# A minibinder against a Mesorhizobium carrier domain-containing protein

Target sequence: MTLLEIEQLVLKTLNALVAENVEVSMTTRMRDLGLDSLDYNELATAIESRLGWFVDDYKLCQYESVRHVADAVASQELRTAEPPAVRQVLE

Starting binder sequence: SRPERVEAIARGLEELLRDLDEADRLVVEEGDLAGAERLLRSIKARYQALKRAREEAGPDERAMRLAAEVEAVHTEVVRRFREARLAQ

Modelled complex:
């Protein structure tokens, strides 16, 4: 996928997740979107479904802006070889 | 009344927990990913409606605990759904 296609996927998915009065752009901060854990689960699902590789859930929730998420998808920084699983706290 | 609204919210959240168990069964036991996906979409829509109702009714400890449980179980079920989907 091209960077533009990835940007459009991320924006389309987020627009479907946020309230109608919330504006989503590449400069929007993720914290301003009002997403809960169910929304992040759906975002991860959408990325995985389109790209065919597993998303690192831990990293996904840590990006500060929509641009950072889109860039992480394009660079495959979010890609993991491990299947998604219930995260365990070691220690 | 507020007590009645809070009770209805709690019952709704408990129904979502039962439906999450069914979605999990569809994934794990039946391999019915299309059915699980439809049910998970329904669960999310109903959860959002209950979230709005909770905001209007104000804080309630039982509803807060049930909502946290719904979120935790949803995460677990969706992770198994994602794994099963990509394995196909």
């Amino acid at each position: 996928m091209t960077l533009l296609e990835i940007e459009q996927l991320v924006l389309k998915t987020l627009n479907a997740l946020v309230a109608e009065n919330v504006e989503v752009s590449m400069t929007t901060r993720m914290r301003d979107l009002g997403l809960d854990s169910l929304d992040y689960n759906e975002l991860a699902t959408a990325i995985e479904s389109r790209l065919g590789w597993f998303v690192d859930d831990y990293k996904l929730c840590q990006y500060e802006s929509v641009r950072h998420v889109a860039d992480a998808v394009a660079s495959q920084e979010l890609r993991t070889a491990e299947p998604p699983a219930v995260r365990q706290v070691l220690e | 009344s507020r007590p009645e609204r809070v009770e209805a919210i709690a019952r709704g959240l408990e129904e979502l927990l039962r439906d999450l168990d069914e979605a999990d069964r569809l994934v794990v036991e039946e391999g019915d990913l299309a059915g699980a996906e439809r049910l998970l979409r329904s669960i999310k829509a109903r959860y959002q409606a209950l979230k709005r109702a909770r905001e209007e009714a104000g804080p309630d400890e039982r509803a807060m605990r049930l909502a946290a449980e719904v979120e935790a179980v949803h995460t677990e079920v969706v992770r198994r759904f994602r794994e099963a989907r990509l394995a196909q």

All structures and shifts in binding described here are computed predictions, and none has been confirmed by measurement.

## The binder's helix 3 and its partner, Tyr47

The binder with R79Q is predicted to be about as good a hit as the starting design. Arg79, on the binder's third helix, forms a salt bridge with target Asp57 and rests against target Pro84, but it also lies near the positive charge of target Arg87. Glutamine keeps the Pro84 contact and reaches Asp57 through a neutral hydrogen bond. Giving up an attraction and a repulsion together may roughly balance out. The starting sequence remains the working design.

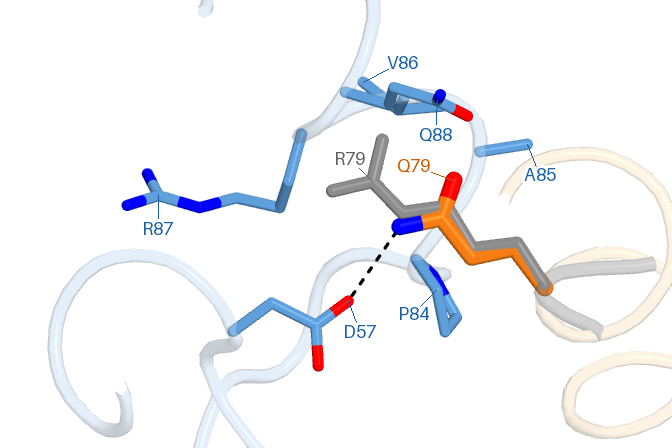
R79Q near target Asp57, Pro84 and Arg87, with the old side chain in gray, the new one in orange and target residues in blue. The close-ups each come from a single predicted structure, whose polar contacts are dashed; the text follows the consensus of the predictions, so the two can differ.

In our computational screen, the combination of Y47I, E76V and R82Q is predicted to weaken binding. Binder Tyr47, on helix 2, lies against target Leu38, while binder Glu76 has no stable partner on the target. Arg82, on helix 3, is much busier: it leans on target Thr45 and Glu48, forms salt bridges with Glu48 and Asp57, and hydrogen-bonds to the backbone of Val55. The mutant cannot be placed reliably on the target, so its new contacts are unknown, and the loss cannot be assigned to any one change.

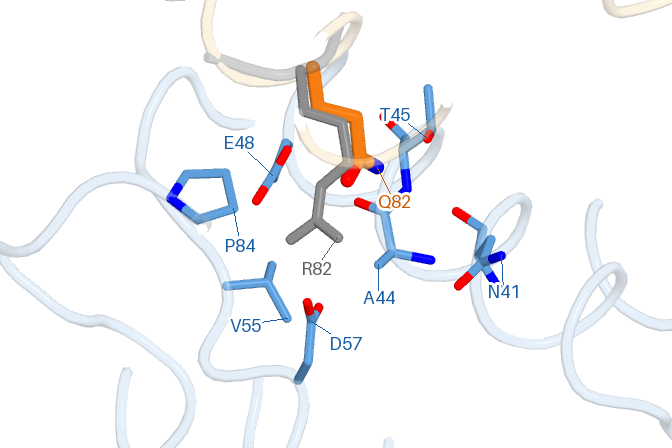
R82Q overlaid on the working design's pose, near target Thr45, Glu48, Val55 and Asp57.

For H74T, the model expects binding to fall. His74 on helix 3 does two jobs, fitting its ring against target Leu38 and Asn41 and hydrogen-bonding to Asn41. Threonine can also form hydrogen bonds, but it is shorter and branches close to the backbone. No dependable bound structure emerges for this mutant, so we can only infer that the position benefits from histidine's reach and flat surface.

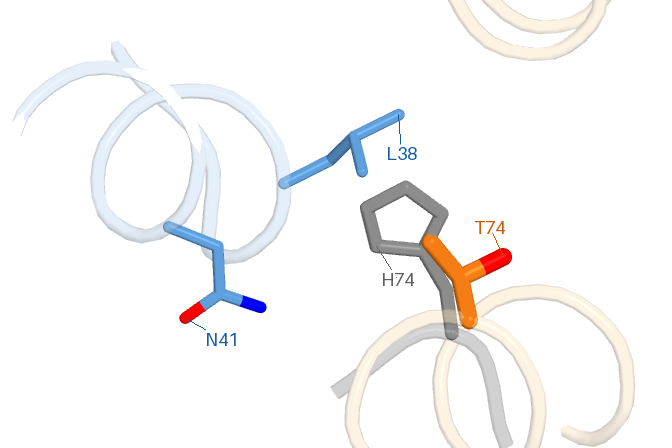
H74T beside target Leu38 and Asn41.

With Y47A, predicted binding suffers. Alanine removes the whole aromatic ring that helix 2 presents to target Leu38, and the mutant's position on the target becomes uncertain. Because this change comes alone, it shows that binder Tyr47 matters in its own right. Covering an exposed leucine shields nonpolar surface from water, and a methyl group is probably too small to do that here.

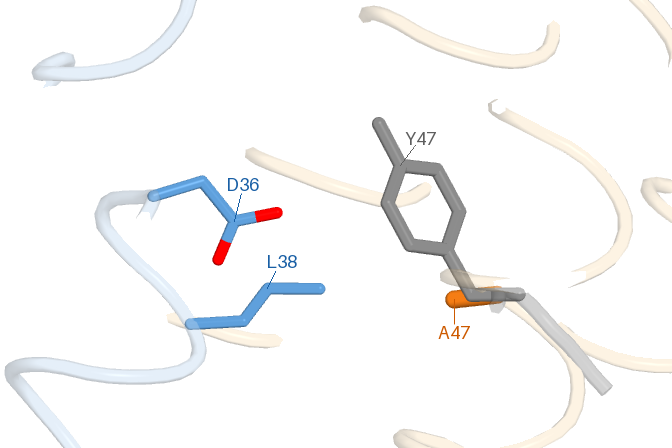
Y47A beside target Asp36 and Leu38.

Scoring R82T suggests poorer binding to the target. Arginine carries a broad, positively charged group on a long chain, which lets binder Arg82 engage target Glu48, Asp57 and the Val55 backbone at once. Threonine has neither the charge nor the length. The mutant has no well-defined placement, and loss of this network is the likely cause. The working design is still the starting sequence.

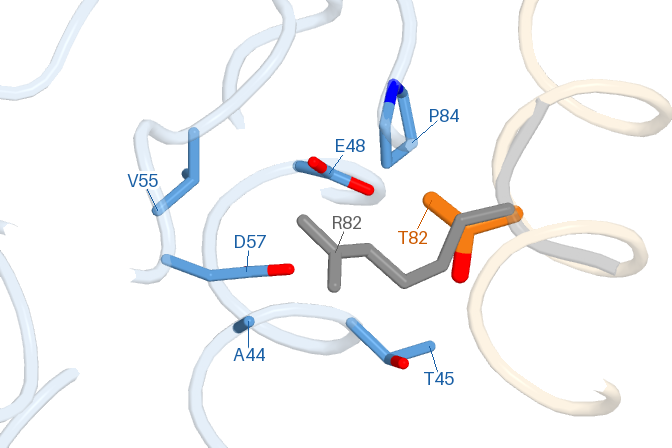
R82T overlaid on the working design's pose, with target Thr45, Glu48, Val55 and Asp57.

## The end of helix 3 and target Phe54

The binder with E83R is predicted to be a stronger hit than the working design. Binder Glu83 touches target Pro83 and Pro84 without finding a partner for its negative charge. Arginine instead lies against target Phe54 and forms a salt bridge with target Glu82, while binder Arg79 loses its contact with target Pro84. The gain plausibly comes from a side chain that can both cover an aromatic ring and pair with an acid. E83R is carried forward into the working design.

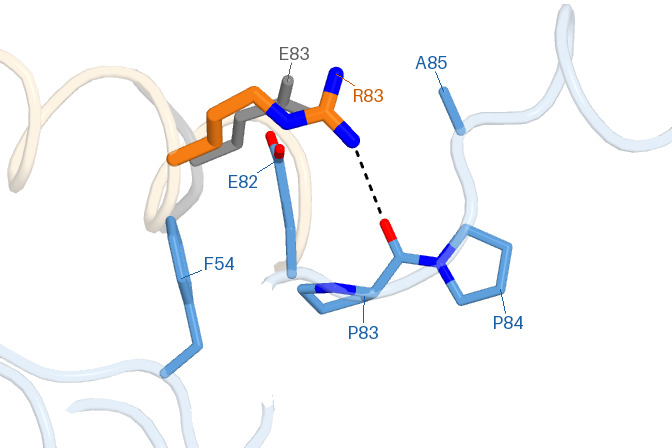
E83R among target Phe54, Glu82, Pro83 and Pro84.

L86E is predicted to weaken binding greatly. In the working design, Leu86 sits near the tip of helix 3 and nestles against target Glu48, Gly52, Trp53 and Phe54. Glutamate would bring a negative charge to a largely nonpolar patch that already has an acid at its edge. The mutant yields no trustworthy complex, but the cost of stripping water from that charge, along with repulsion from Glu48, would explain the result.

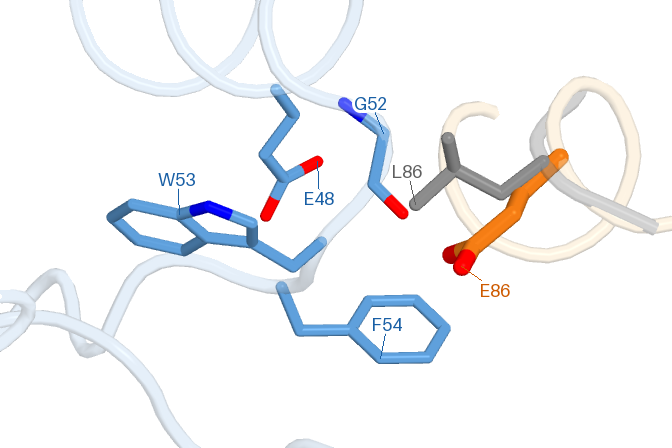
L86E overlaid on the working design's pose, near target Glu48, Gly52, Trp53 and Phe54.

## Around target Asp57 and Leu38

For R79Q, now made alongside Arg83, the model expects binding to fall. Here binder Arg79 forms its salt bridge with target Asp57 and rests on target Tyr58 and Pro83. Glutamine offers a hydrogen bond to Asp57 and a contact with target Pro84, and binder Glu76 comes to touch target Arg87. The same change is neutral in the starting design, where Arg79 sits close to Arg87. With no such repulsion to relieve here, losing the salt bridge may cost more.

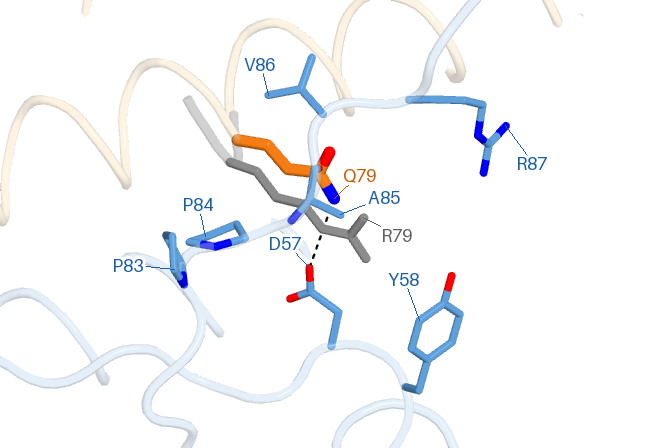
R79Q near target Asp57, Tyr58, Pro83, Pro84 and Arg87.

With Y47I, R79Q and R82K together, predicted binding suffers badly. These changes take away the ring that covers target Leu38 and both binder arginines that pair with target Asp57. Lysine keeps a positive charge at position 82, but its small tip cannot spread hydrogen bonds as widely as arginine's. Several weakened contacts may add up, although the mutant has no reliable bound arrangement in which to check this.

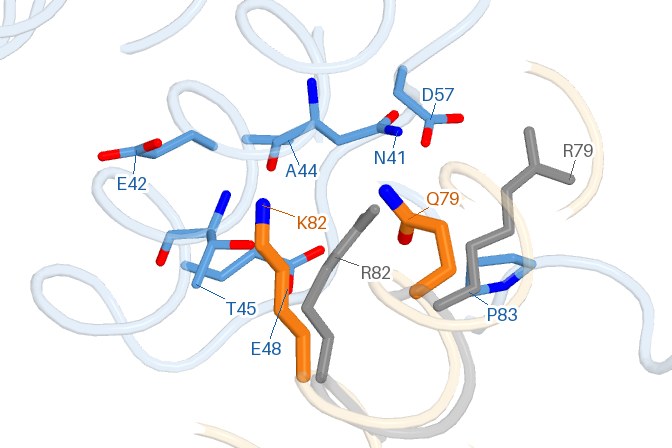
R82K and R79Q overlaid on the working design's pose, near target Thr45, Glu48, Asp57 and Pro83.

Scoring Y47H, R79M and R85Y suggests much poorer binding. Histidine offers target Leu38 a smaller, more polar ring, and methionine cannot form a salt bridge with target Asp57. Binder Arg85, on helix 3, only grazes target Thr45 and Ser49, so it has little contact to lose, though a bulky tyrosine might fit awkwardly. The mutant's placement is unresolved, and these possibilities cannot be separated.

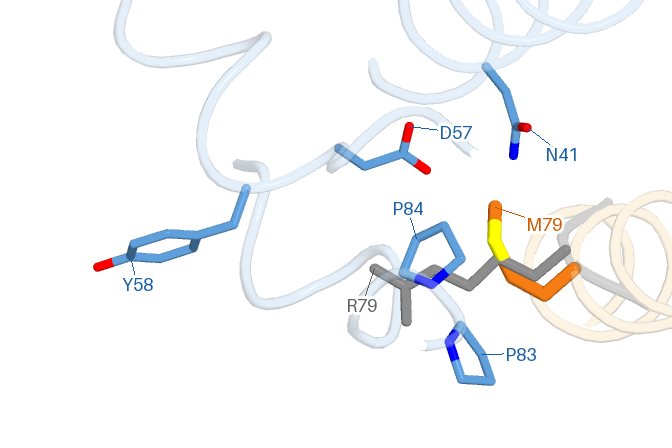
R79M near target Asp57, Tyr58 and Pro83.

## Charged side chains on helices 2 and 3

The binder with K44L, E71S and R83K is predicted to be a far weaker hit than the working design. Lys44 on helix 2 lies along target Leu38 and Asp39 and forms salt bridges with Asp39 and Glu42, which leucine cannot do. On helix 3, serine shortens a side chain that touches Leu38, and lysine replaces the arginine that meets target Phe54 and Glu82. Losing the charge at position 44 is a reasonable suspect, but it is not tested alone, and no convincing complex is predicted.

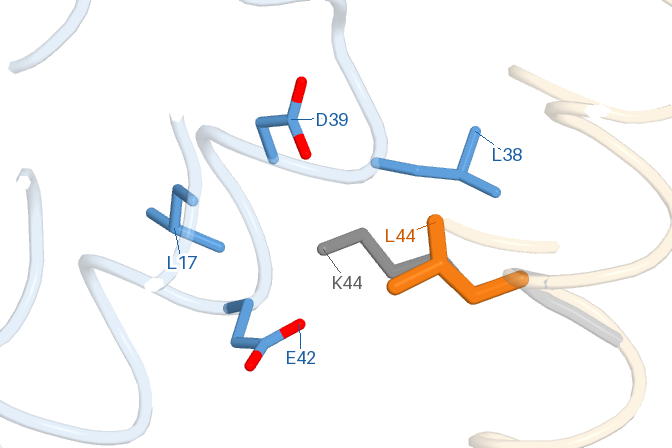
K44L overlaid on the working design's pose, with target Leu38, Asp39 and Glu42.

In the screen, R82E is predicted to weaken binding sharply. It puts a negative charge where binder Arg82 bridges two target acids, Glu48 and Asp57. Glutamate also cannot donate the hydrogen bond to the backbone of target Val55. The mutant finds no clear position, probably because attraction has turned into repulsion. Together with R82T, this points to a need for a long, positive side chain here.

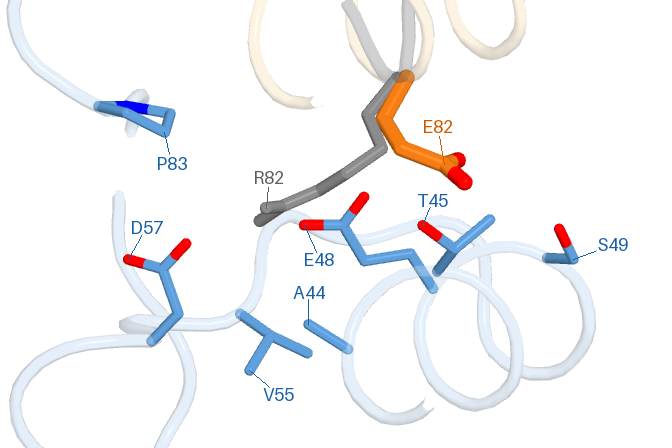
R82E overlaid on the working design's pose, near target Glu48, Val55 and Asp57.

For R83M, binding is expected to fall. Methionine touches target Pro83, but the arginine's contact with target Phe54 and its salt bridge with target Glu82 are both gone. Methionine is long and flexible too, so length alone seems insufficient. Like the original glutamate, it lacks a positive charge and settles beside proline. The working design keeps Arg83.

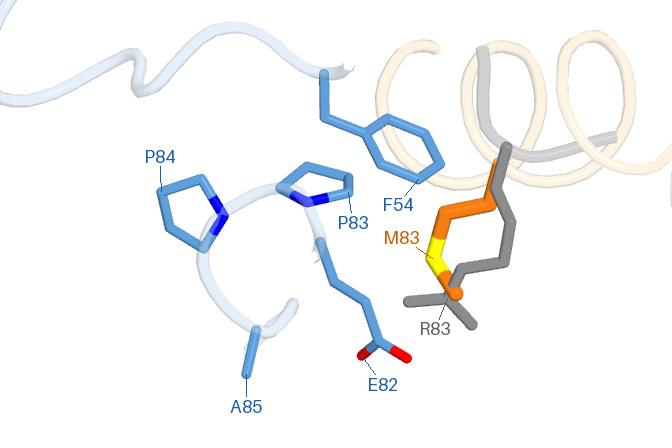
R83M among target Phe54, Glu82 and Pro83.

## The target surface from Asp36 to Asn41

With Q48N, K51L and V78K, predicted binding suffers severely. On helix 2, Gln48 hydrogen-bonds to target Asp36 and Lys51 forms a salt bridge with it. Asparagine shortens the first side chain, and leucine removes the charge of the second. On helix 3, a long, charged lysine replaces the compact valine that sits against target Asn41. Lost attraction and crowding could both contribute, but the mutant's bound geometry is too uncertain to tell.

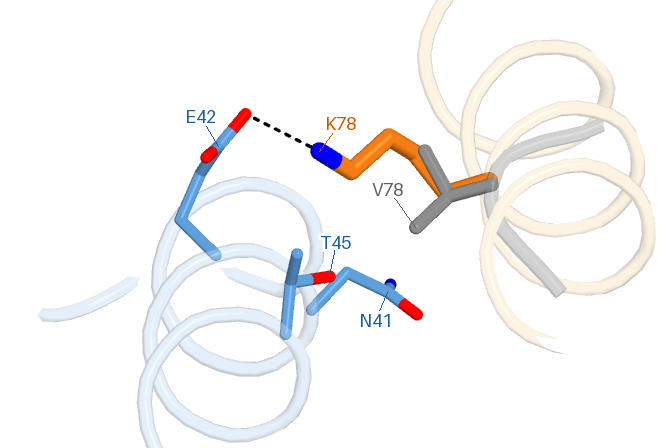
V78K beside target Asn41, Glu42 and Thr45.

Scoring D24E, A53G and E71R suggests poorer binding. Binder positions 24, on helix 1, and 53, on helix 2, have no lasting target contact before or after, and position 71 touches target Leu38 as either glutamate or arginine. The contacts therefore do not explain the result. Glycine tends to destabilize helices, so an indirect effect is possible.

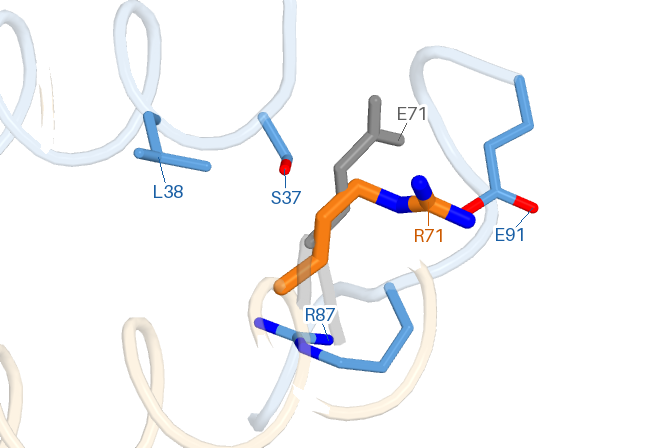
E71R with target Ser37, Leu38, Arg87 and Glu91.

The binder with A34E, Q48D and R79Q is predicted to be a stronger hit than the working design. Position 34, on helix 2, makes no consistent target contact in either form. Binder Asp48 gives up the hydrogen bond to target Asp36 and sits near the like charge of target Asp39, which looks unfavorable. Binder Gln79 trades the salt bridge with target Asp57 for a hydrogen bond, moves from target Tyr58 and Pro83 to Pro84, and hydrogen-bonds to the backbone of target Ala85 and Val86.

Elsewhere, binder Arg82 gains contact with target Pro84, binder Arg83 shifts from target Phe54 to Pro83, and binder Lys44 loses its salt bridge with target Glu42. The new backbone bonds may help, but R79Q alone does worse in this same background, so the gain belongs to the combination. All three changes enter the working design.

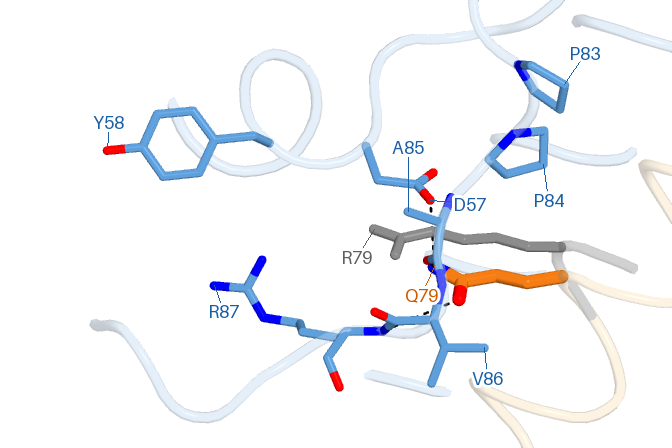
R79Q with target Asp57, Pro84, Ala85 and Val86.

V78A is predicted to strengthen binding greatly. Valine on helix 3 presses against target Asn41, whereas alanine only brushes it. Around this smaller residue the interface rearranges. Binder Glu71 gains hydrogen bonds to the side chain and backbone of target Ser37, and binder Thr75 meets target Tyr58. In exchange, binder His74 and Thr75 lose their hydrogen bonds to Asn41, and binder Lys44 no longer lies against target Asp39.

A plausible reading is that branched valine props the surfaces apart and alanine lets the helix settle into a better fit. Alanine also favors helix formation more than valine does. V78A is carried forward.

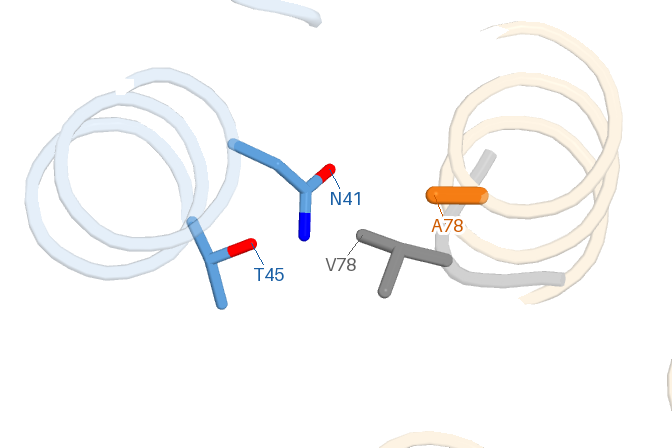
V78A beside target Asn41 and Thr45.

## What this target wants from a binder

The best design in the series carries A34E, Q48D, V78A, R79Q and E83R. It is predicted to bind far better than the start, and its interface is modelled with confidence.

Final binder sequence: SRPERVEAIARGLEELLRDLDEADRLVVEEGDLEGAERLLRSIKARYDALKRAREEAGPDERAMRLAAEVEAVHTEVAQRFRRARLAQ

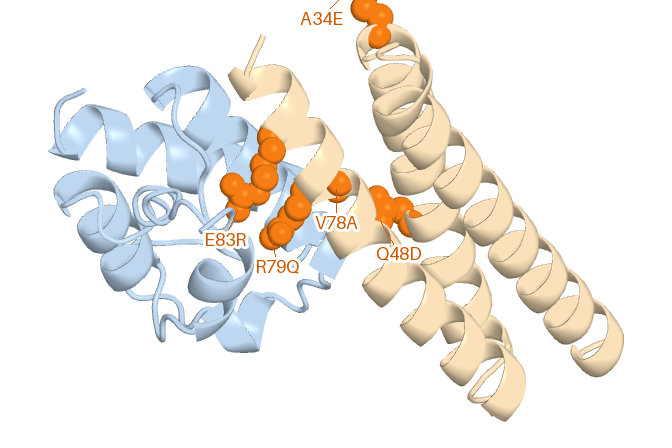
The whole final complex, with the target in pale blue, the binder in pale orange and the side chains that differ from the start as orange spheres.

The predictions favor long, positive side chains facing the target's acids. The clearest case is binder Arg82, which ties together target Glu48, Asp57 and the Val55 backbone. Arginine is also preferred at binder position 83, although in the final complex it rests on target Phe54 without the earlier salt bridge. Binder Lys44, Lys51 and Arg85 pair with target Asp39, Asp36 and Glu48 respectively, but none is tested alone.

They also favor covering the target's nonpolar patches, with the rings of binder Tyr47 and His74 over target Leu38, and binder Leu86 against target Gly52 and Phe54. Opposite target Asn41, position 78 does best with a small alanine. Position 79 depends on its surroundings: glutamine ends up hydrogen-bonded to target Asp57 and touching Phe54 and Tyr58, yet it is favored only in combination. Binder Asp48 remains near target Asp36 and Asp39, so its presence is no evidence that an acid suits that spot.

The changes to avoid, on these predictions, are a negative charge at binder position 82 or 86, a short side chain at 47, 74 or 82, loss of the positive charge at 83, and extra bulk at 78.